# Swapping side chains on a minibinder for a Ralstonia aldehyde dehydrogenase

The target is an aldehyde dehydrogenase from Ralstonia, or possibly one domain of it.

Target sequence: MKILLLDPPLIAPKVVWLASIGQVRLGAHLHGEWCIGVGERNTVLSKPEDMMPLLPLLEMDRVRFYGHLYKVAQDRAELAGIVQSFPEALLLRVSFESSVSDYWPMKAIDWIKAAGKVTPDVRGSLSTMLNKSWVPQRLRQRVEMLVKNSE

Starting binder sequence: SFEGLTLGEAKEELKKLMPKLGKVVEKIVKKVDEEEAKRIKKAYEFVEEIVSLPSVNDDEPPEFLVDDEAYKEYFKMIILLAKREKLQ

The predicted pose of the binder on its target:
Amino acid sequence: MKILLLDPPLIAPKVVWLASIGQVRLGAHLHGEWCIGVGERNTVLSKPEDMMPLLPLLEMDRVRFYGHLYKVAQDRAELAGIVQSFPEALLLRVSFESSVSDYWPMKAIDWIKAAGKVTPDVRGSLSTMLNKSWVPQRLRQRVEMLVKNSE
Amino acid sequence: SFEGLTLGEAKEELKKLMPKLGKVVEKIVKKVDEEEAKRIKKAYEFVEEIVSLPSVNDDEPPEFLVDDEAYKEYFKMIILLAKREKLQ
């Protein structure tokens, strides 16, 4: 997926656009809510299924993505609180809860390893995914090692 | 197969397939729980919305239709969830 980190951000009347992921725009409302834009439609990101269009963001290195957010926060103090609240847990949860292959889950595990922690919400989604019969042994072993190393 | 098509041509071919996929989605969402139905609907709506956007540059390869692993995963999510829930 082609991912463009918008530096400087694209300032629109109600939204600051921070990245494009293919044809999807990722941004934040000036009132503090994260959103996506597809065509002329915007959607507030409040639950795991809202993150479905953002799954390809997991193809990007986590350090690079957050480095961009922190640079924006340094350049624009009014955005500092908003960029700190990126709903990463929702993205990770949708990758584990909605996947039918190991493509997104493997990339999500790499993001968790880069973050150095597993939040309770994400741990719950990992456990639910492991109960599914489609899960290959490679993915199961990666999750088991991830959970062991986080305790 | 969409091999050798421009982005605009690939979108037009996919537009022809979307109604058939929509009928499959309608059947699946009646057979799965509410959470799974939401996820299948979101994947379908996202793909349909992307297909409906105007092409900006027809000289570029159609990245979401041919070689983009992310878009292949979206189609797989819709179809394989149907198979997993046992279509009869």
């Amino acid at each position: 997926m082609k991912i463009l980190l918008l530096d400087p951000p694209l300032i629109a009347p109600k939204v600051v656009w921070l990245a494009s992921i293919g044809q999807v725009r990722l941004g934040a409302h000036l009132h503090g809510e994260w959103c996506i834009g597809v065509g002329e439609r915007n959607t507030v990101l409040s639950k795991p299924e809202d993150m479905m269009p953002l799954l390809p963001l997991l193809e990007m290195d986590r350090v690079r993505f957050y480095g961009h957010l922190y640079k924006v926060a340094q350049d624009r103090a009014e955005l500092a609180g908003i960029v700190q609240s990126f709903p990463e847990a929702l993205l990770l949860r949708v990758s584990f809860e909605s996947s039918v292959s190991d493509y997104w889950p493997m990339k999500a595990i790499d993001w968790i390893k880069a973050a150095g922690k597993v939040t309770p919400d994400v741990r719950g989604s990992l456990s639910t995914m492991l109960n599914k019969s489609w899960v290959p042994q490679r993915l199961r072993q990666r999750v088991e090692m991830l959970v062991k190393n986080s305790e | 197969s969409f091999e050798g098509l421009t982005l605009g041509e690939a979108k037009e071919e996919l537009k022809k397939l979307m109604p058939k996929l929509g009928k499959v989605v309608e059947k699946i969402v009646k057979k799965v729980d509410e959470e799974e139905a939401k996820r299948i609907k979101k994947a379908y709506e996202f793909v349909e919305e992307i297909v409906s956007l105007p092409s900006v540059n027809d000289d570029e390869p159609p990245e979401f239709l041919v070689d983009d692993e992310a878009y292949k995963e979206y189609f797989k999510m819709i179809i394989l969830l149907a198979k997993r829930e046992k279509l009869q």

All structures and binding changes described here are computed predictions, not measurements.

## 1. A43L

The binder bearing A43L is predicted to engage the target far more tightly than the starting design does. Ala43, on the binder's second helix, has no steady contact with the target, whereas leucine reaches target Met52. The longer, nonpolar side chain probably fills space beside the methionine that alanine leaves empty.

The neighbors adjust too: binder Lys38 gains target Glu49 and binder Tyr74 gains target Leu55, while binder Met77 leaves target Met52 and binder Arg39 leaves target Ser98. This variant becomes the parent, the best design so far, on which further swaps are made.

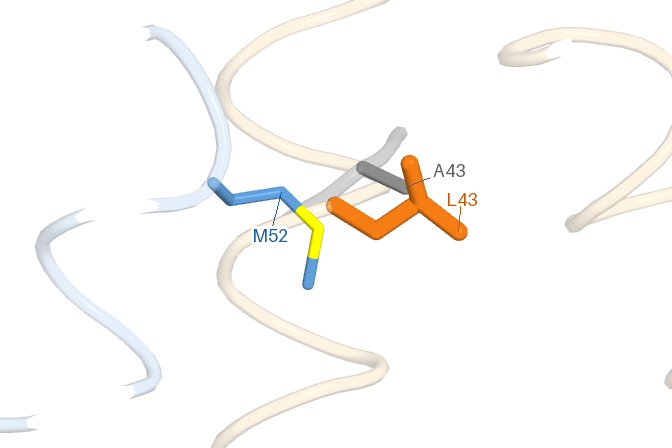
A43L beside target Met52, with the old side chain in gray, the new one in orange and the target in blue. In every panel, a dashed line is a polar contact in that particular model; the text goes by what most predictions agree on, which may be fewer bonds.

## 2. E69K

With E69K in place, the binder is predicted to underperform the parent. Position 69, on the third helix, rests against target Tyr103 as either glutamate or lysine, and binder Glu63 picks up a contact with target Gly22. These contacts do not explain the loss, and the swap is dropped.

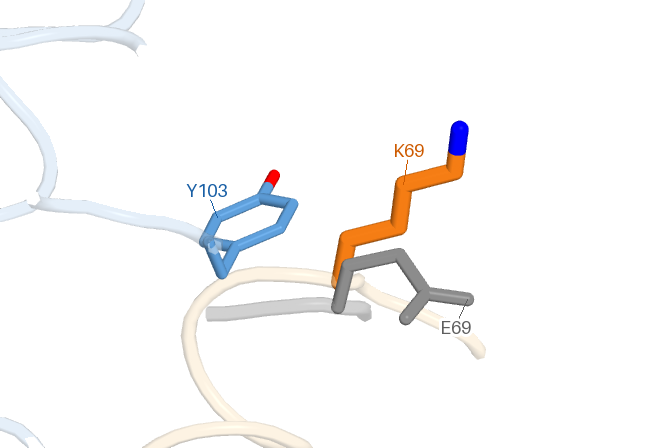
E69K beside target Tyr103.

## 3. R39K+E63L+D68P+M77F

Predicted affinity after R39K+E63L+D68P+M77F is greatly reduced, and the binder can no longer be placed reliably on the target. In the parent, Arg39 forms a salt bridge with target Glu97, loop residue Asp68 hydrogen-bonds to the backbone of target Met1, and Met77 lies against target Ser98 and Val100. Glu63 only grazes the surface.

Proline cannot reproduce the aspartate's hydrogen bond, lysine has a shorter reach than arginine, and phenylalanine is stiffer than methionine. Any of these could contribute, and the parent stays.

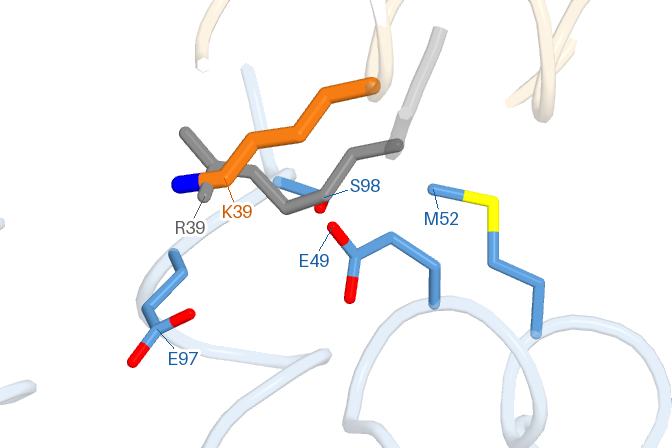
R39K with target Glu49, Met52, Glu97 and Ser98.

## 4. A70R+Y74R

The variant carrying A70R+Y74R is expected to bind far less tightly than the parent, and its modelled placement is uncertain. On the parent's third helix, Ala70 nestles against target Met1, Pro56 and Trp104. Tyr74 touches target Met52, Leu55 and Pro56 and hydrogen-bonds to the nearby backbone. Long, charged arginines probably suit this largely nonpolar patch poorly, although neither swap is tested alone. Both are discarded.

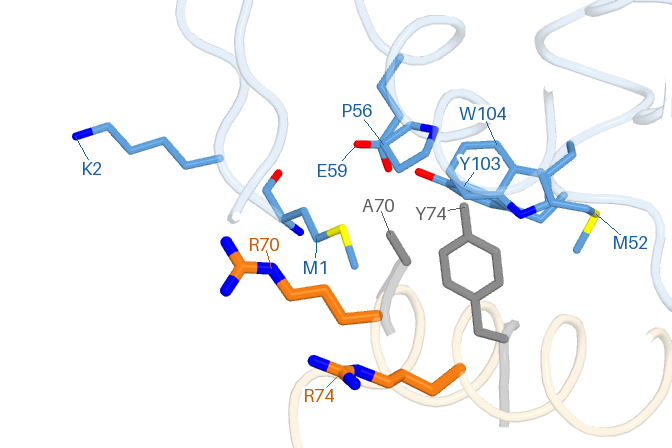
A70R and Y74R with target residues including Met1, Met52, Pro56 and Trp104.

## 5. K42H+E49Y+Y71F+M77Q

With K42H+E49Y+Y71F+M77Q, the binder falls far behind the parent in the prediction and has no dependable bound structure. The parent's second helix makes salt bridges from Lys42 to target Asp50 and from its own Glu49 to target Arg41. Tyrosine and a mostly neutral histidine would give up those charge pairs.

Glutamine also puts a polar group where binder Met77 meets target Val100, and phenylalanine removes the hydroxyl of binder Tyr71, beside target Met1. The effects cannot be separated, and no swap is kept.

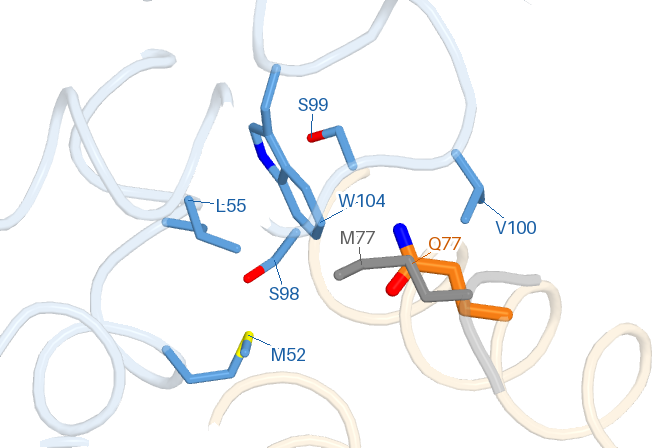
M77Q, laid onto the parent's pose, with target residues including Met52, Leu55, Ser98 and Val100.

## 6. I50M+Y71M

Computed affinity improves after I50M+Y71M. On the second helix, Ile50 leans on target Gln23, while its replacement only brushes target Met1 and Val38. Position 71 touches target Met1 before and after. Binder Phe46 gains a contact with that same methionine as binder Ala70 loses one.

Flexible methionines may let the binder settle better around the target's first residue, but neither swap can take the credit alone. Both pass into the new parent.

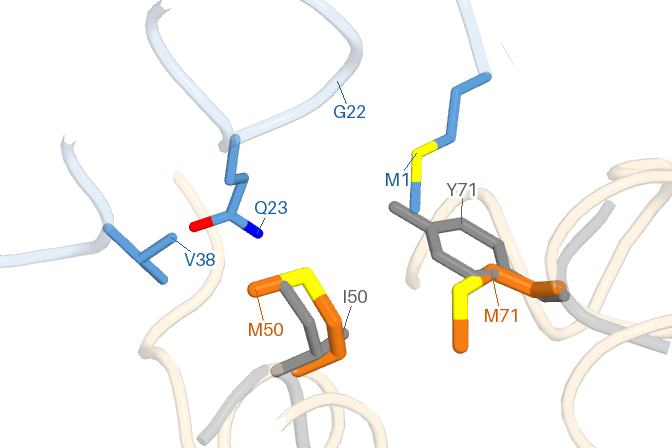
I50M and Y71M with target Met1, Gly22, Gln23 and Val38.

## 7. M50Q+D68S+E73R+M77H

The binder bearing M50Q+D68S+E73R+M77H is modelled as holding the target far less tightly than the parent does, with no trustworthy docked arrangement. In the parent, Glu73 hydrogen-bonds to target Ser101 and lies against target Tyr103 and Trp104. Arginine reverses its charge and cannot accept that bond.

The other swaps shorten binder Asp68, which reaches the target backbone, and replace nonpolar methionines with more polar residues. With so many plausible causes, none is singled out. The parent is retained.

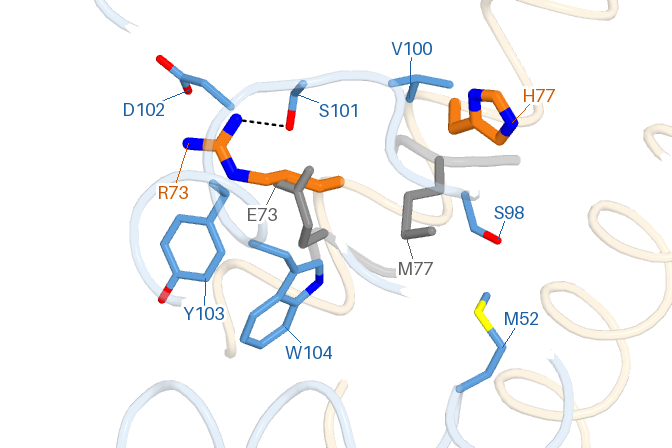
E73R and M77H with target residues including Ser98, Val100, Ser101, Tyr103 and Trp104.

## 8. E48K+L53R+E63Q+M71Y

With E48K+L53R+E63Q+M71Y in place, the binder is predicted to do far worse than the parent, and where it would sit is unclear. In the parent's loop, Leu53 touches target Gln23 and Glu63 hydrogen-bonds to the backbone of target Lys2. Glu48 has no steady partner, and M71Y restores the starting residue beside target Met1.

The swaps at 48, 53 and 63 all make the binder more positive, so either charge or disturbed loop contacts could be responsible. The variant is set aside.

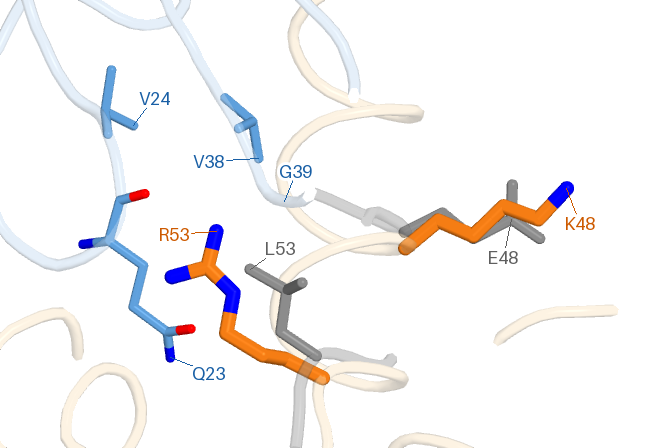
L53R and E48K, laid onto the parent's pose, with target Gln23, Val24, Val38 and Gly39.

## 9. E63M

Predicted affinity is reduced after E63M. The hydrogen bond from binder Glu63 to the backbone of target Lys2 disappears, and methionine merely skims target Gln23. Binder Phe46 and Met71 also lose touch with target Met1. This suggests that the glutamate helps tether the loop and keep nearby nonpolar contacts in place, so the parent keeps Glu63.

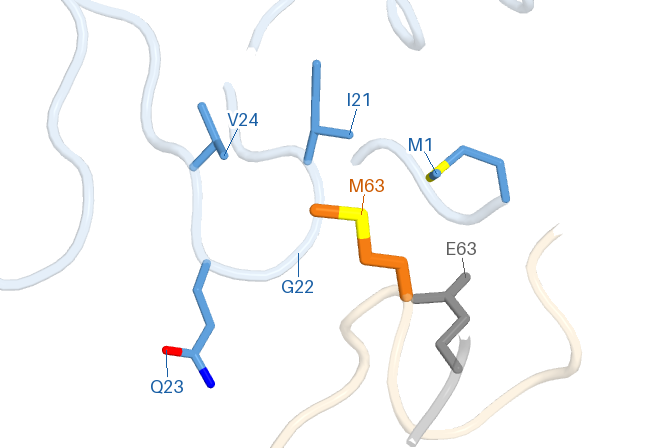
E63M, with the parent laid onto the new pose, near target Met1, Ile21, Gly22, Gln23 and Val24.

## 10. D68M+L80N

The D68M+L80N variant is expected to engage the target far more weakly than the parent and yields no reliable complex. Methionine cannot replace the hydrogen bond from binder Asp68 to the backbone of target Met1. Asparagine puts a polar amide where binder Leu80 meets the nonpolar target Val100. Either mismatch could matter, and neither swap goes forward.

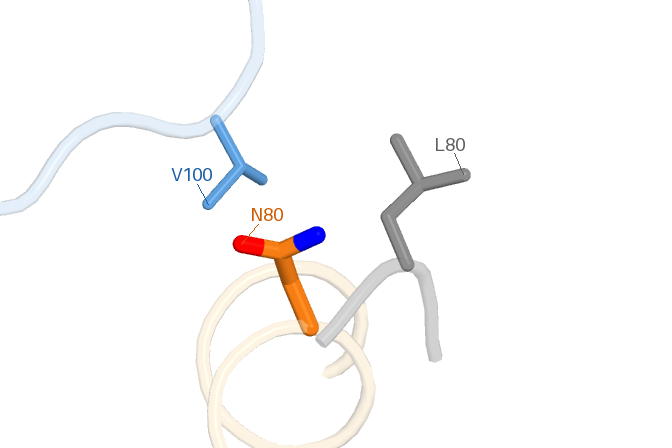
L80N beside target Val100.

## 11. E69K

With E69K made on the parent that now carries Met50 and Met71, the binder roughly matches that parent in the prediction. Either residue contacts target Tyr103, perhaps through the hydrocarbon stretch that both side chains possess. The same swap was unfavorable in variant 2, so its effect appears to depend on the surrounding sequence. The parent is unchanged.

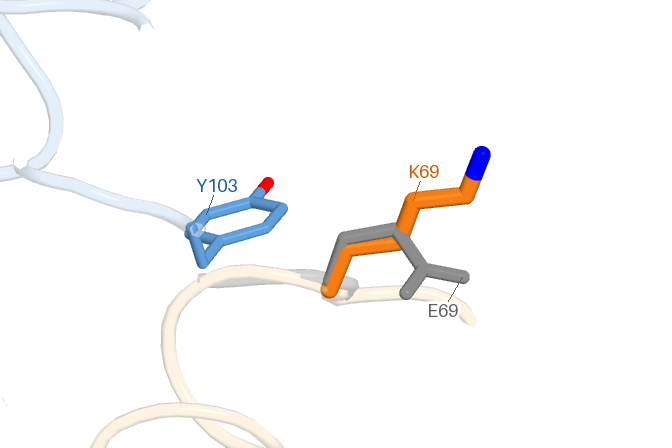
E69K next to target Tyr103.

## 12. E73L

Modelled affinity drops steeply after E73L, and the binder's position becomes uncertain. This swap isolates Glu73, which hydrogen-bonds to target Ser101 beside the rings of target Tyr103 and Trp104. Leucine could in principle lie against those rings, but its side chain cannot hydrogen-bond. The likely lesson, consistent with variant 7, is that this site needs a polar acceptor despite its aromatic surroundings. Glu73 stays.

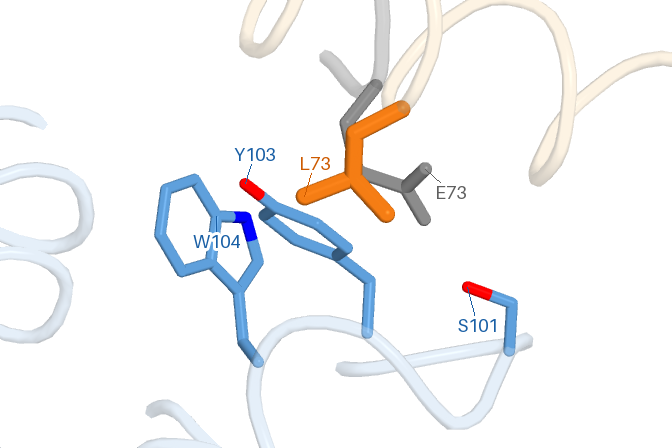
E73L with target Ser101, Tyr103 and Trp104.

## 13. F64V

The binder bearing F64V is predicted to bind less tightly than the parent. Neither phenylalanine nor valine at this loop position has a lasting contact with the target. Elsewhere, binder Glu35 is no longer close to the like-charged target Glu49, which should if anything help. The contacts leave the loss unexplained, and the swap is dropped.

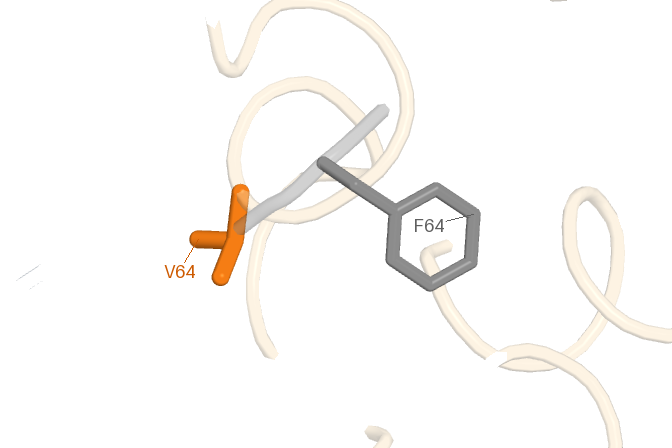
F64V, with the parent laid onto the new pose and no target residue close enough to draw.

## 14. K38R+E69K+I79M+L80A

With K38R+E69K+I79M+L80A in place, the binder is predicted to outperform the parent. Binder Lys38 only touches target Glu49, whereas Arg38 adds a salt bridge to it, despite coming near the positive target Lys47. Binder Lys69 keeps target Tyr103, the smaller Ala80 still reaches target Val100, and position 79 has no steady contact either way. Binder Glu35 is no longer near target Glu49, and binder Phe46 loses target Met1.

The salt bridge is an attractive explanation, but no variant isolates it. All four swaps enter the new parent.

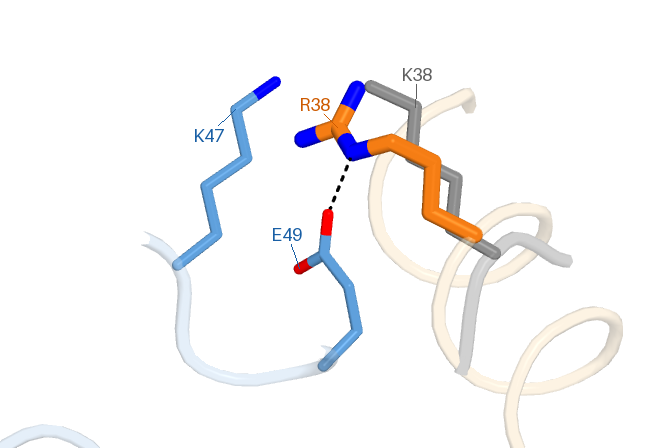
K38R with target Lys47 and Glu49.

## 15. F64R

Expected affinity improves after F64R. Like phenylalanine, arginine makes no steady contact with the target, so the visible changes lie elsewhere. Binder Tyr74 trades packing against target Met52 for target Met1, and binder Met77 gains target Leu55. Binder Asp68 stops pressing against target Met1 but keeps its hydrogen bond.

Since valine hurts here and arginine helps, removing the ring cannot be the whole story. An indirect effect on loop shape is possible but unproven. This variant becomes the parent.

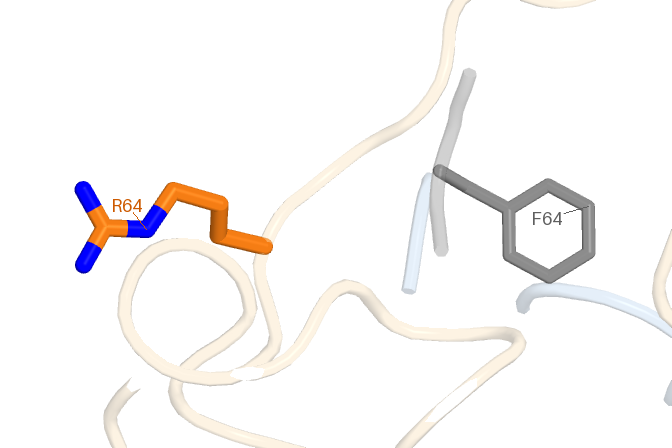
F64R, with the previous parent laid onto the new pose and no target residue near enough to show.

## 16. K69E

The binder bearing K69E is predicted to engage the target about as tightly as the parent does. The restored glutamate still lies against target Tyr103, while binder Met71 and Tyr74 lose contact with target Met1 at no clear cost. As in variant 11, charge at position 69 seems to matter little in this setting. The parent keeps Lys69.

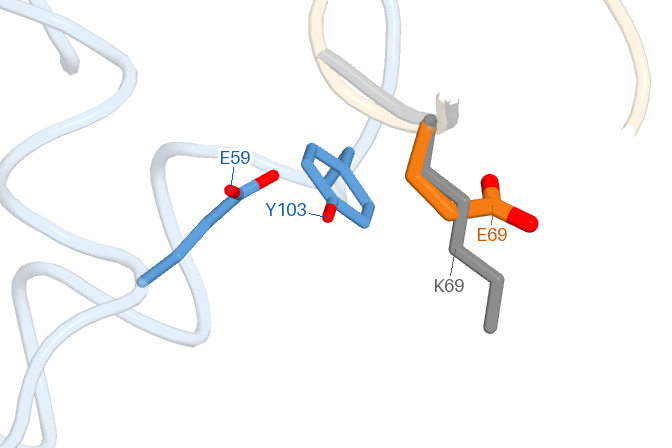
K69E with target Glu59 and Tyr103.

## The resulting design

The best design overall is variant 15, which carries K38R+A43L+I50M+F64R+E69K+Y71M+I79M+L80A. It is predicted to bind far better than the starting design, and its interface is modelled with confidence.

Final binder sequence: SFEGLTLGEAKEELKKLMPKLGKVVEKIVKKVDEEEARRIKKLYEFVEEMVSLPSVNDDEPPERLVDDKAMKEYFKMIMALAKREKLQ

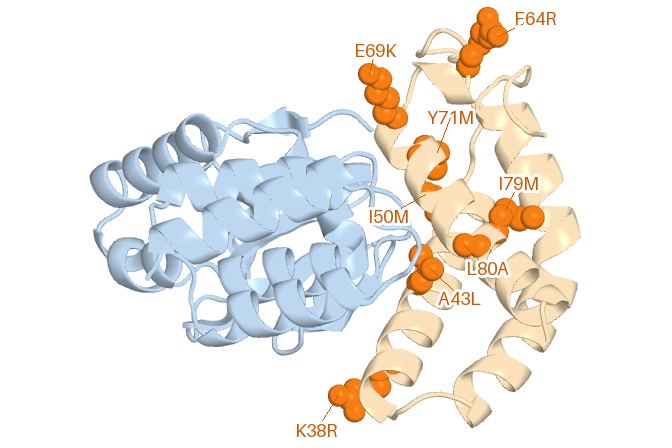
The whole final complex, with the target in pale blue, the binder in pale orange and the side chains that differ from the start as orange spheres.

## What this target wants from a binder

The predictions favor a nonpolar center built from the binder's second and third helices. The clearest gain comes from leucine at 43, against target Met52. Around it, binder Phe46 covers target Val24 and Pro53, and methionines at 50 and 71 meet target Met1. A small Ala70 fits against target Pro56 and Trp104, aromatic Tyr74 against target Leu55 and Pro56, and flexible Met77 against target Leu55 and Val100.

They also favor matched polar partners around that center. Single swaps support glutamate at 73, for target Ser101, and at 63, in the loop. The best design also keeps Asp68 for the backbone of target Met1. Its salt bridges join binder Arg38, Arg39, Lys42 and Glu49 to target Glu49, Glu97, Asp50 and Arg41, respectively. Arginine at 64 is favored for reasons the contacts do not reveal, and position 69 accepts either charge in the later parents.

The predictions argue against trading Glu63 or Glu73 for nonpolar residues, and against valine at 64. They also disfavor variants that put arginines at 70 and 74, remove the second helix's salt bridges, or replace Asp68 or Met77, although those warnings rest on combined swaps and say less about any one position.